Researcher: The target is the N-terminal MTTase domain of RimO, the ribosomal protein uS12 methylthiotransferase from Desulfosudis oleivorans.

Its sequence is: MKVHLTSLGCAKNQVDSELMLGAFAAEGLTVCDDPAGADVLVVNTCAFIEDAVNEAVDTILALARYKSEGSCRRLIVCGCLPERFGEELAGALPEADFFFGTGAYHRVIEAVAGKES

The starting 71-residue minibinder is: GPPEDEVLFDEFVDFLKRHGINFDWVAEALSPEGKRAVGRQMREFLKKHSDPRAIITQARRLLLAQRAKKQ

A model of the two together, with the target as the first chain:
């Protein structure tokens, strides 16, 4: 199973992204550089300023096209965007399958692995 | 009555909802001034853009960005 991670924003998000990439590799997942070939897409978002929110939305919607035009079966959004807006964000971004806040990167790993499915 | 920009805001929230995209929670949180800011920016965007996908994307950007300013 191939996973691609897009990391947006600040140094804190980069640390969390590197931890997630290490965990994906430890689970035996293939980390790929090209989102077009990935089975699972993860976006680690920033939402502190307007430009960061705009970038996150653009990125999520661009990656969502791989669900219809690529290999993507799951789009996972994590980090500051879901942390700030909570569960109602799912209604605003129905293209994404899972949303996890900034403290929940272990749940991202489980969702990527399909909970051993 | 409410400025035309707030009417346009409400129309976009309803338009998005008809496309399965729910921003009622944002509309409930924003002040009238915040709604008018989104409406004004959408009106300006529509002068230069007619692609429905671009319009939907811009509306979602502006709604979330405006909601973030309230916090």
């Amino acid at each position: 199973m191939k996973v691609h991670l897009t990391s947006l924003g600040c140094a804190k998000n980069q640390v969390d992204s590197e931890l997630m990439l290490g965990a994906f590799a430890a689970e035996g997942l293939t980390v790929c550089d090209d989102p077009a070939g990935a089975d699972v897409l993860v976006v680690n978002t920033c939402a502190f300023i307007e430009d960061a929110v705009n970038e996150a939305v653009d990125t999520i919607l661009a990656l969502a096209r791989y669900k219809s035009e690529g290999s993507c079966r799951r789009l996972i959004v994590c980090g500051c965007l879901p942390e700030r807006f909570g569960e109602e964000l799912a209604g605003a971004l129905p293209e994404a399958d899972f949303f996890f806040g900034t403290g929940a990167y272990h749940r991202v790993i489980e969702a990527v692995a399909g909970k051993e499915s | 009555g409410p400025p035309e920009d707030e009417v346009l805001f409400d129309e976009f929230v309803d338009f998005l909802k008809r496309h399965g995209i729910n921003f009622d929670w944002v509309a409930e949180a924003l002040s009238p001034e915040g709604k008018r800011a989104v409406g004004r920016q959408m009106r300006e965007f529509l002068k230069k853009h007619s692609d429905p996908r671009a319009i939907i994307t811009q509306a979602r950007r502006l709604l979330l960005a405006q909601r973030a300013k309230k916090q």

Where does it sit?

Modeller: On a mostly helical surface, where target Val57, Leu61, Phe85 and Leu89 lie among the charged Glu50, Asp58, Arg84 and Glu95. The binder meets it with helix 4, a loop including residues 21 to 23, and Trp25 on helix 2. All structures and binding effects here come from computation, not measurement.

Researcher: Call the best design so far the template. What does the binder substitution L64Y do?

Modeller: It is predicted to be very damaging. Leu64, on helix 4, rests against target Phe85 and Leu89, and with tyrosine no reliable pose emerges. The larger, more polar ring probably fits poorly.

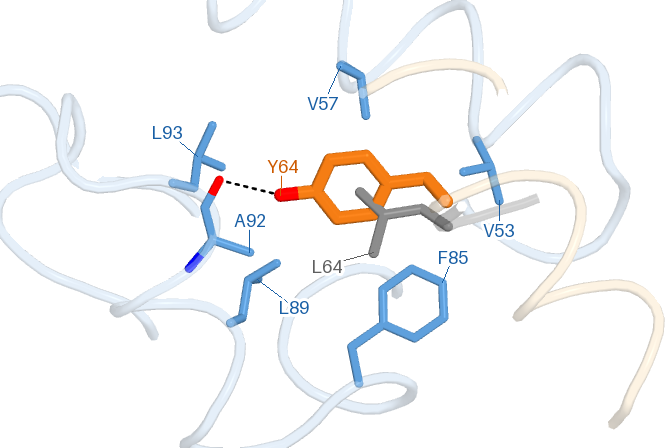
L64Y near target Phe85 and Leu89, with the old side chain gray, the new one orange and target residues blue. Each close-up shows one of several predicted models, with close polar atoms joined by dashes; only those that persist from model to model count as bonds in the text.

Researcher: And R53E?

Modeller: This variant is predicted to bind better and becomes the template. Arg53, on helix 4, has no stable partner, whereas glutamate forms a salt bridge with target Arg65, plausibly turning repulsion into attraction. Binder Gln71 also gains a hydrogen bond to the backbone of target Arg84.

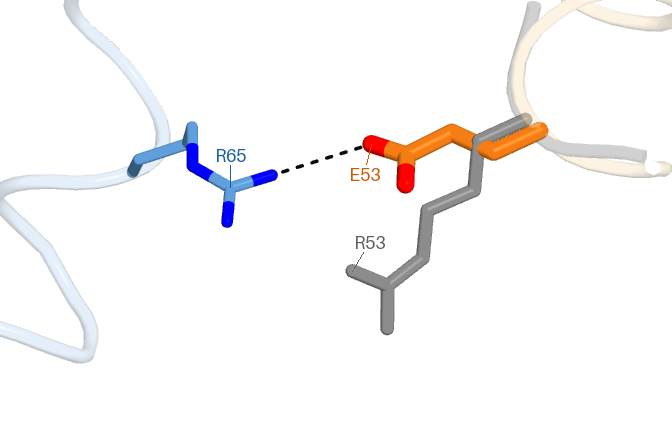
R53E beside target Arg65.

Researcher: What about R60P?

Modeller: It is computed to be highly unfavorable. Arg60 lies against target Leu61, hydrogen-bonds to the Ala92 backbone and pairs with Glu95. Proline cannot supply those polar contacts and likely distorts helix 4; the binder's placement becomes uncertain.

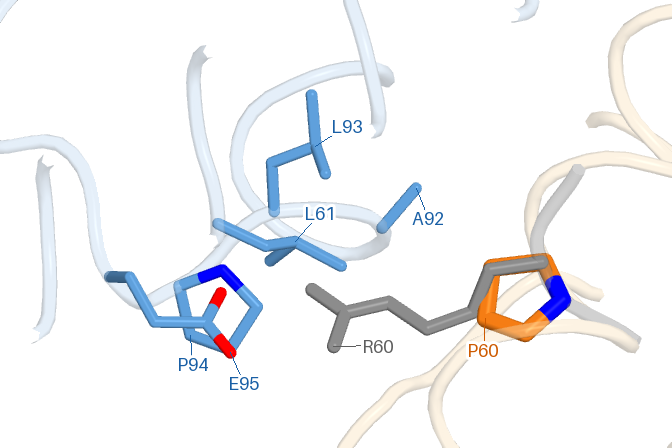
R60P overlaid on the template's pose, near target Leu61, Ala92 and Glu95.

Researcher: R61M together with A68P?

Modeller: The pair is predicted to weaken binding greatly, leaving no dependable pose. Arg61 touches target Asn54 and Val57 and pairs with Asp58, while Ala68 meets target Phe85 and bonds through its backbone to Arg84. Lost charge or a proline in helix 4 could be responsible.

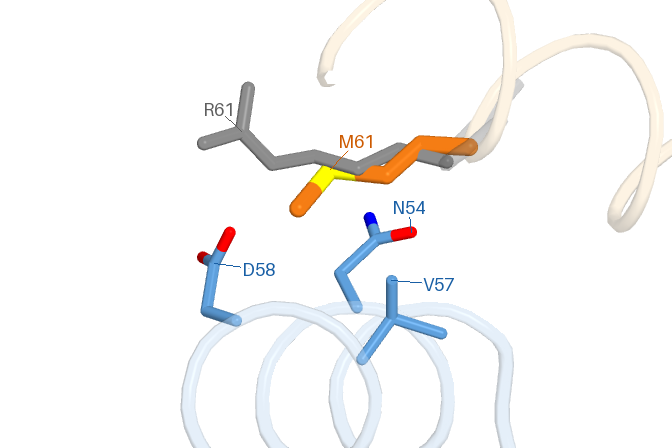
R61M beside target Asn54, Val57 and Asp58.

Researcher: L64R with R67H?

Modeller: This variant is predicted to bind far worse and has no clear placement. Leu64 and Arg67 both lean on target Phe85. Burying a charge at binder position 64 seems costly, though histidine may contribute.

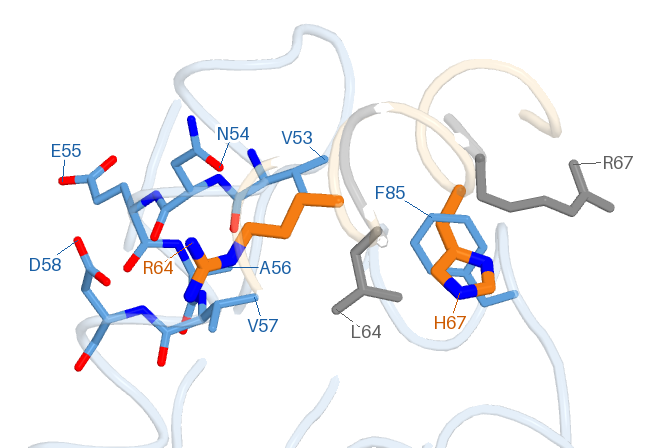
L64R and R67H overlaid on the template's pose, near target Val53, Val57 and Phe85.

Researcher: In the loop, G20T with N22Q?

Modeller: They are predicted to be severely damaging. Gly20 only grazes target Gly91 and Pro94, while Asn22 makes a backbone-to-backbone hydrogen bond with that glycine. The variant has no trustworthy pose, perhaps because the loop changes shape.

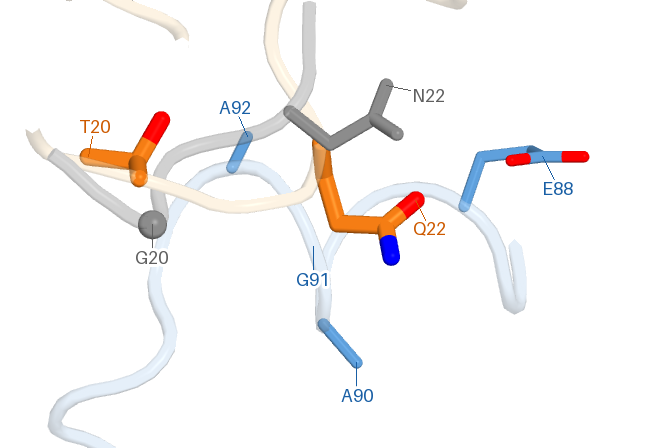
G20T and N22Q overlaid on the template's pose, near target Gly91 and Ala92.

Researcher: How does R60Y fare?

Modeller: It is predicted to weaken binding sharply, with the pose unresolved. Tyrosine could in principle cover target Leu61, but it cannot replace arginine's salt bridge to Glu95.

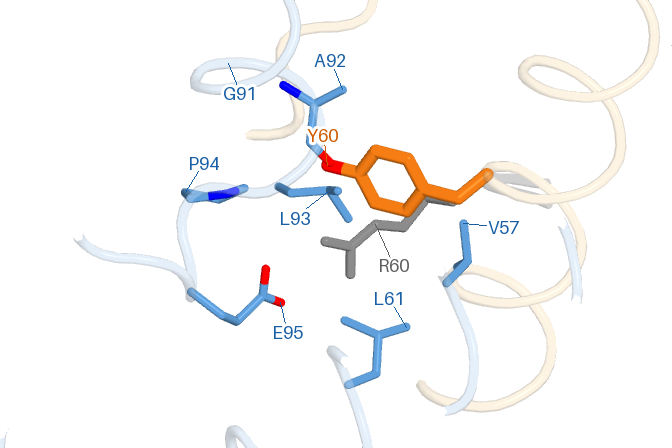
R60Y overlaid on the template's pose, near target Leu61, Ala92 and Glu95.

Researcher: And N22Y?

Modeller: It is computed to be strongly unfavorable, without a credible pose. Asn22 sits close against target Gly91. Asparagine readily adopts backbone angles that tyrosine disfavors, so the loop's shape may suffer.

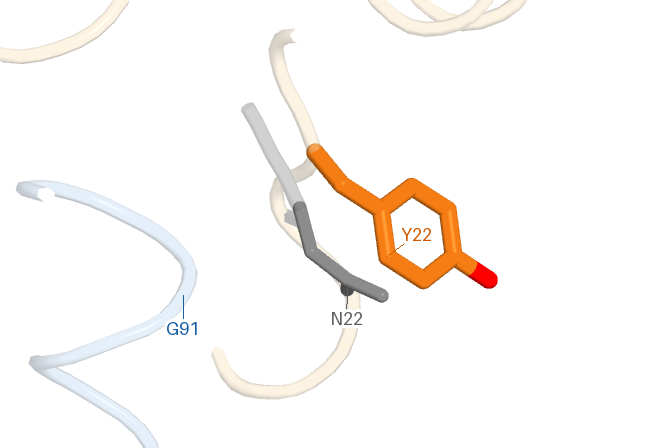
N22Y overlaid on the template's pose, near target Gly91.

Researcher: N22G with K69Y?

Modeller: This variant is predicted to bind worse. Gly22 keeps the backbone bond to target Gly91 and adds one to Ala92, but loses asparagine's packing. On helix 4, Tyr69 trades lysine's salt bridge with target Glu50 for hydrogen bonds to the Ala47 and Ile49 backbones and packing around Phe48, Val53 and Arg84. Binder Gln71 also loses its hydrogen bond. The losses apparently outweigh the gains, though neither substitution is isolated.

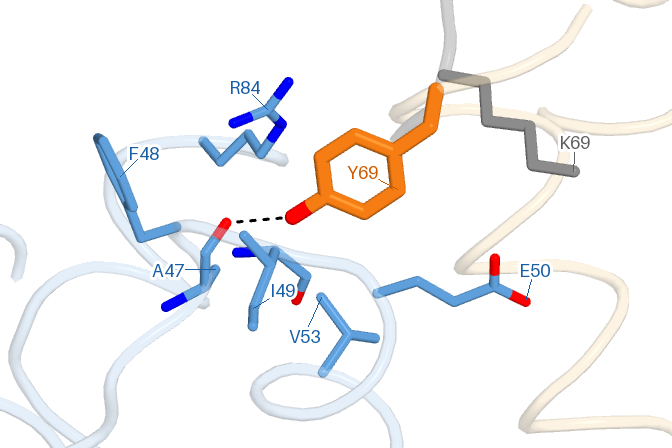
K69Y among target Ala47, Phe48, Ile49, Glu50, Val53 and Arg84.

Researcher: What does G20S do alone?

Modeller: It is predicted to be very damaging. The binder adopts a different pose, with the Ser20 backbone bonding to target Asn54, whereas glycine skims Gly91 and Pro94. The original loop may depend on glycine's flexibility.

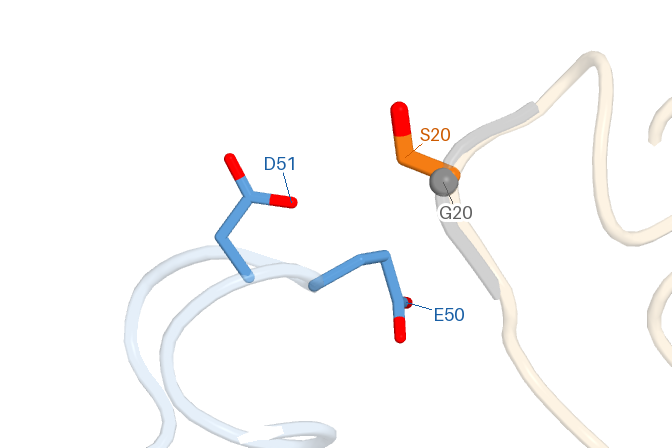
G20S near target Glu50 and Asp51, with the template overlaid on the variant's pose.

Researcher: And R60K?

Modeller: Lysine is predicted to weaken binding greatly. It keeps the salt bridge with target Glu95 but loses the Leu61 contact and the Ala92 backbone bond, and binder Glu53 parts from target Arg65. Arginine's reach and branched hydrogen-bonding group seem to matter beyond its charge.

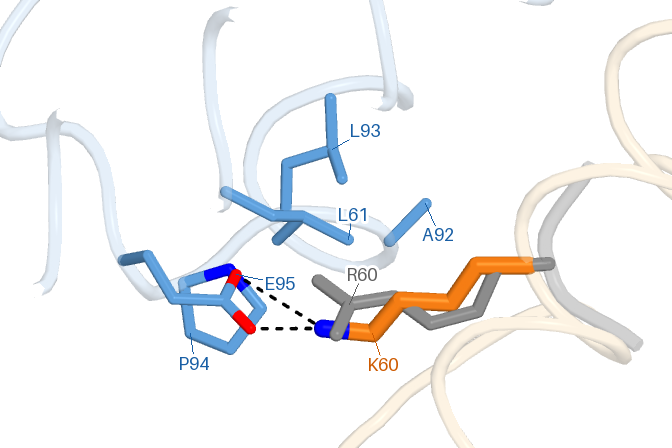
R60K beside target Leu61, Ala92 and Glu95.

Researcher: What about R61N?

Modeller: It is computed to be highly unfavorable, and the docking becomes uncertain. Short, neutral asparagine cannot form arginine's salt bridge with target Asp58 and probably covers less of Val57.

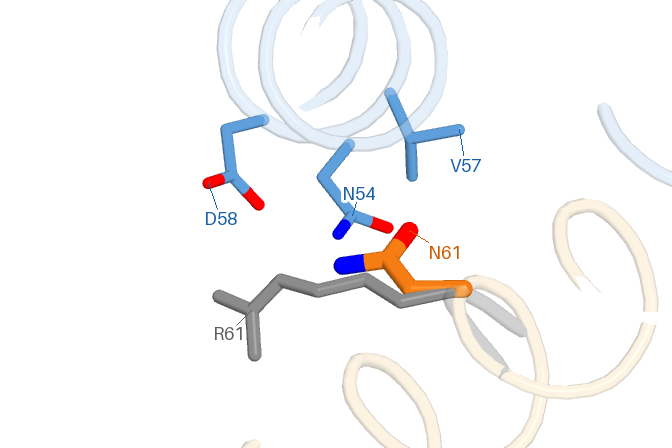
R61N overlaid on the template's pose, near target Asn54, Val57 and Asp58.

Researcher: Q71Y, at the binder's C-terminus?

Modeller: It is predicted to be tolerated, with little change, so the template stays. Tyrosine keeps the bond to target Arg84's backbone and adds packing against that residue, while binder Arg61 loses its packing with target Asp58. These effects may cancel.

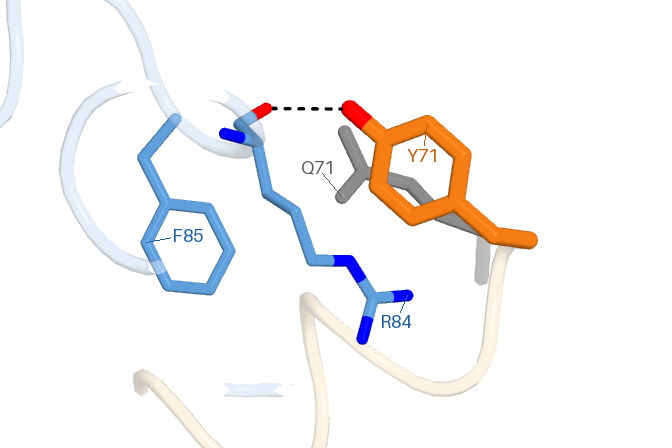
Q71Y beside target Arg84 and Phe85.

Researcher: R60I with A65K?

Modeller: This variant is predicted to bind much worse and lacks a reliable pose. Isoleucine cannot make arginine's polar contacts with target Ala92 and Glu95, which likely suffices to explain it. The effect of replacing Ala65, which touches target Glu50, cannot be separated.

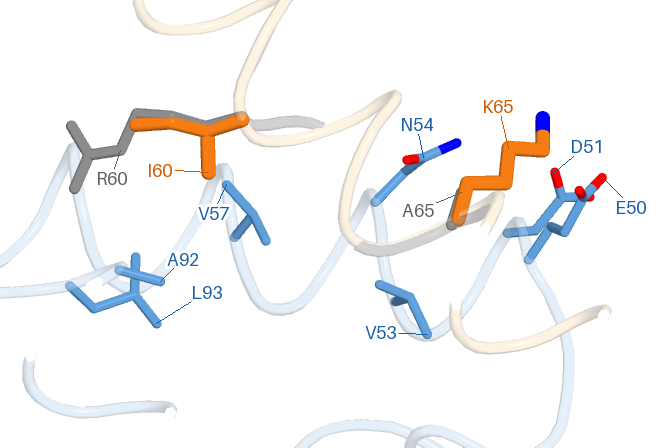
R60I and A65K overlaid on the template's pose, near target Glu50, Val57 and Ala92.

Researcher: E53Q with L64V?

Modeller: Together they are predicted to be severely damaging. Gln53 loses the salt bridge with target Arg65, and the shorter Val64 meets target Val53 and Val57 instead of Phe85 and Leu89. Binder Gln71's hydrogen bond also disappears. Either substitution could contribute.

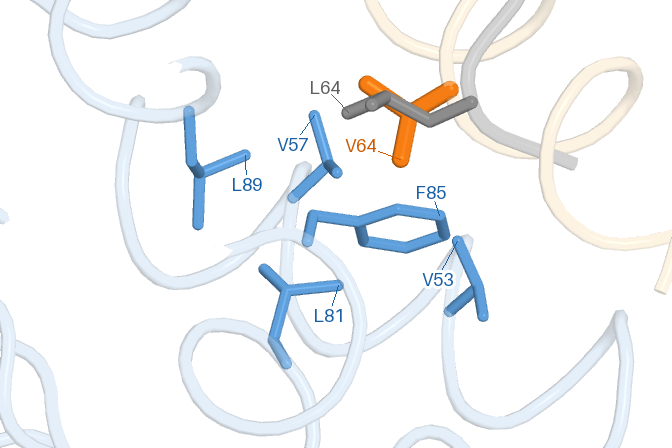
L64V among target Val53, Val57, Leu81, Phe85 and Leu89.

Researcher: R61G with Q71R?

Modeller: The combination is computed to be very unfavorable, with no convincing pose. Glycine removes the salt bridge to target Asp58 and may loosen helix 4. Arg71 could repel target Arg84, whose backbone the glutamine bonds to.

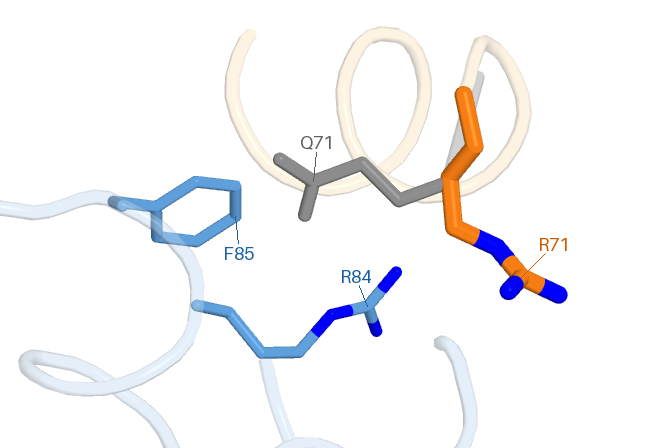
Q71R overlaid on the template's pose, near target Arg84 and Phe85.

Researcher: And Q71L?

Modeller: It is predicted to strengthen binding and joins R53E in the template. Leucine gives up the hydrogen bond to target Arg84's backbone and nestles against both Arg84 and Phe85. Nonpolar contact with that phenylalanine, which Tyr71 lacks, may explain the gain.

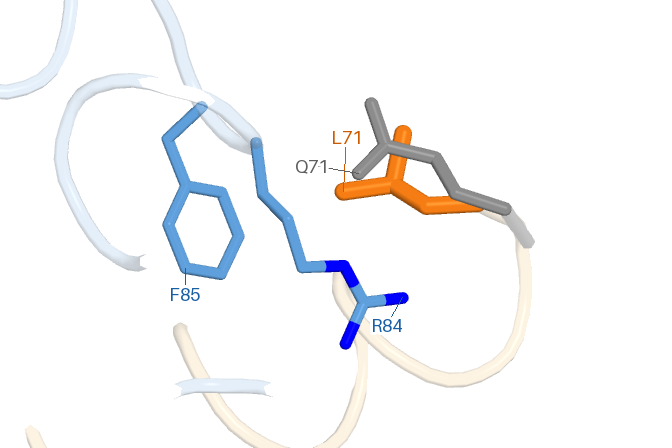
Q71L beside target Arg84 and Phe85.

Researcher: R61K with R67M?

Modeller: The pair is predicted to be advantageous and is carried forward. Lys61 keeps the salt bridge with target Asp58 and the Val57 contact, and also touches Asn54. Met67 covers target Phe85 as arginine does, but without charge, which may suit that hydrophobic patch. Binder Trp25 loses its bond to target Glu88's backbone and its Ala92 contact. Neither substitution can be credited alone.

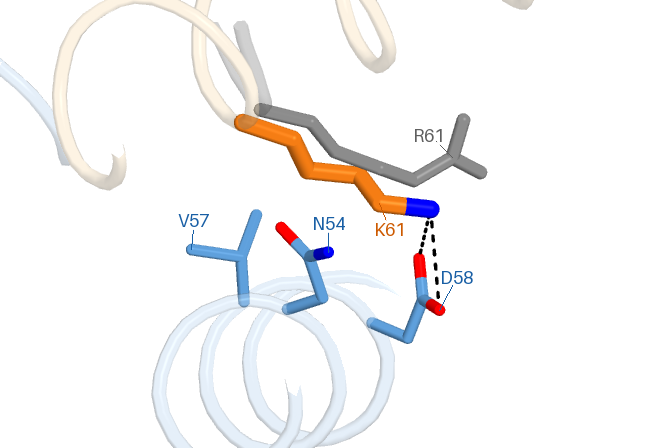
R61K beside target Asn54, Val57 and Asp58.

Researcher: Which design is best overall?

Modeller: The one carrying R53E, R61K, R67M and Q71L, which is predicted to bind far better than the start and has a confidently modelled interface.

Its sequence is: GPPEDEVLFDEFVDFLKRHGINFDWVAEALSPEGKRAVGRQMREFLKKHSDPEAIITQARKLLLAQMAKKL

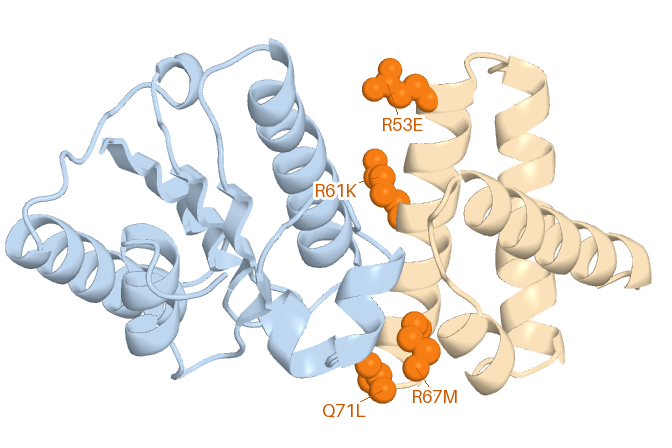
The final complex, with the target pale blue, the binder pale orange and side chains that differ from the start as orange spheres.

Researcher: What does this target want from a binder?

Modeller: The predictions favor a helix with nonpolar contacts bordered by matched charges. They prefer binder Leu64 against target Phe85 and Leu89, and binder Leu71 against target Arg84 and Phe85. Position 60 favors arginine, reaching target Leu61, Ala92 and Glu95 at once. Position 61 favors a long positive side chain for target Asp58, with lysine doing well alongside binder Met67. Glutamate beats arginine at 53, although its salt bridge is not among the final design's modelled contacts.

In the binder's loop, the predictions favor keeping Gly20 and Asn22, with backbone pairing to target Gly91. They argue against tyrosine at 22 or 64, a neutral residue at 61, even lysine at 60, and proline within helix 4.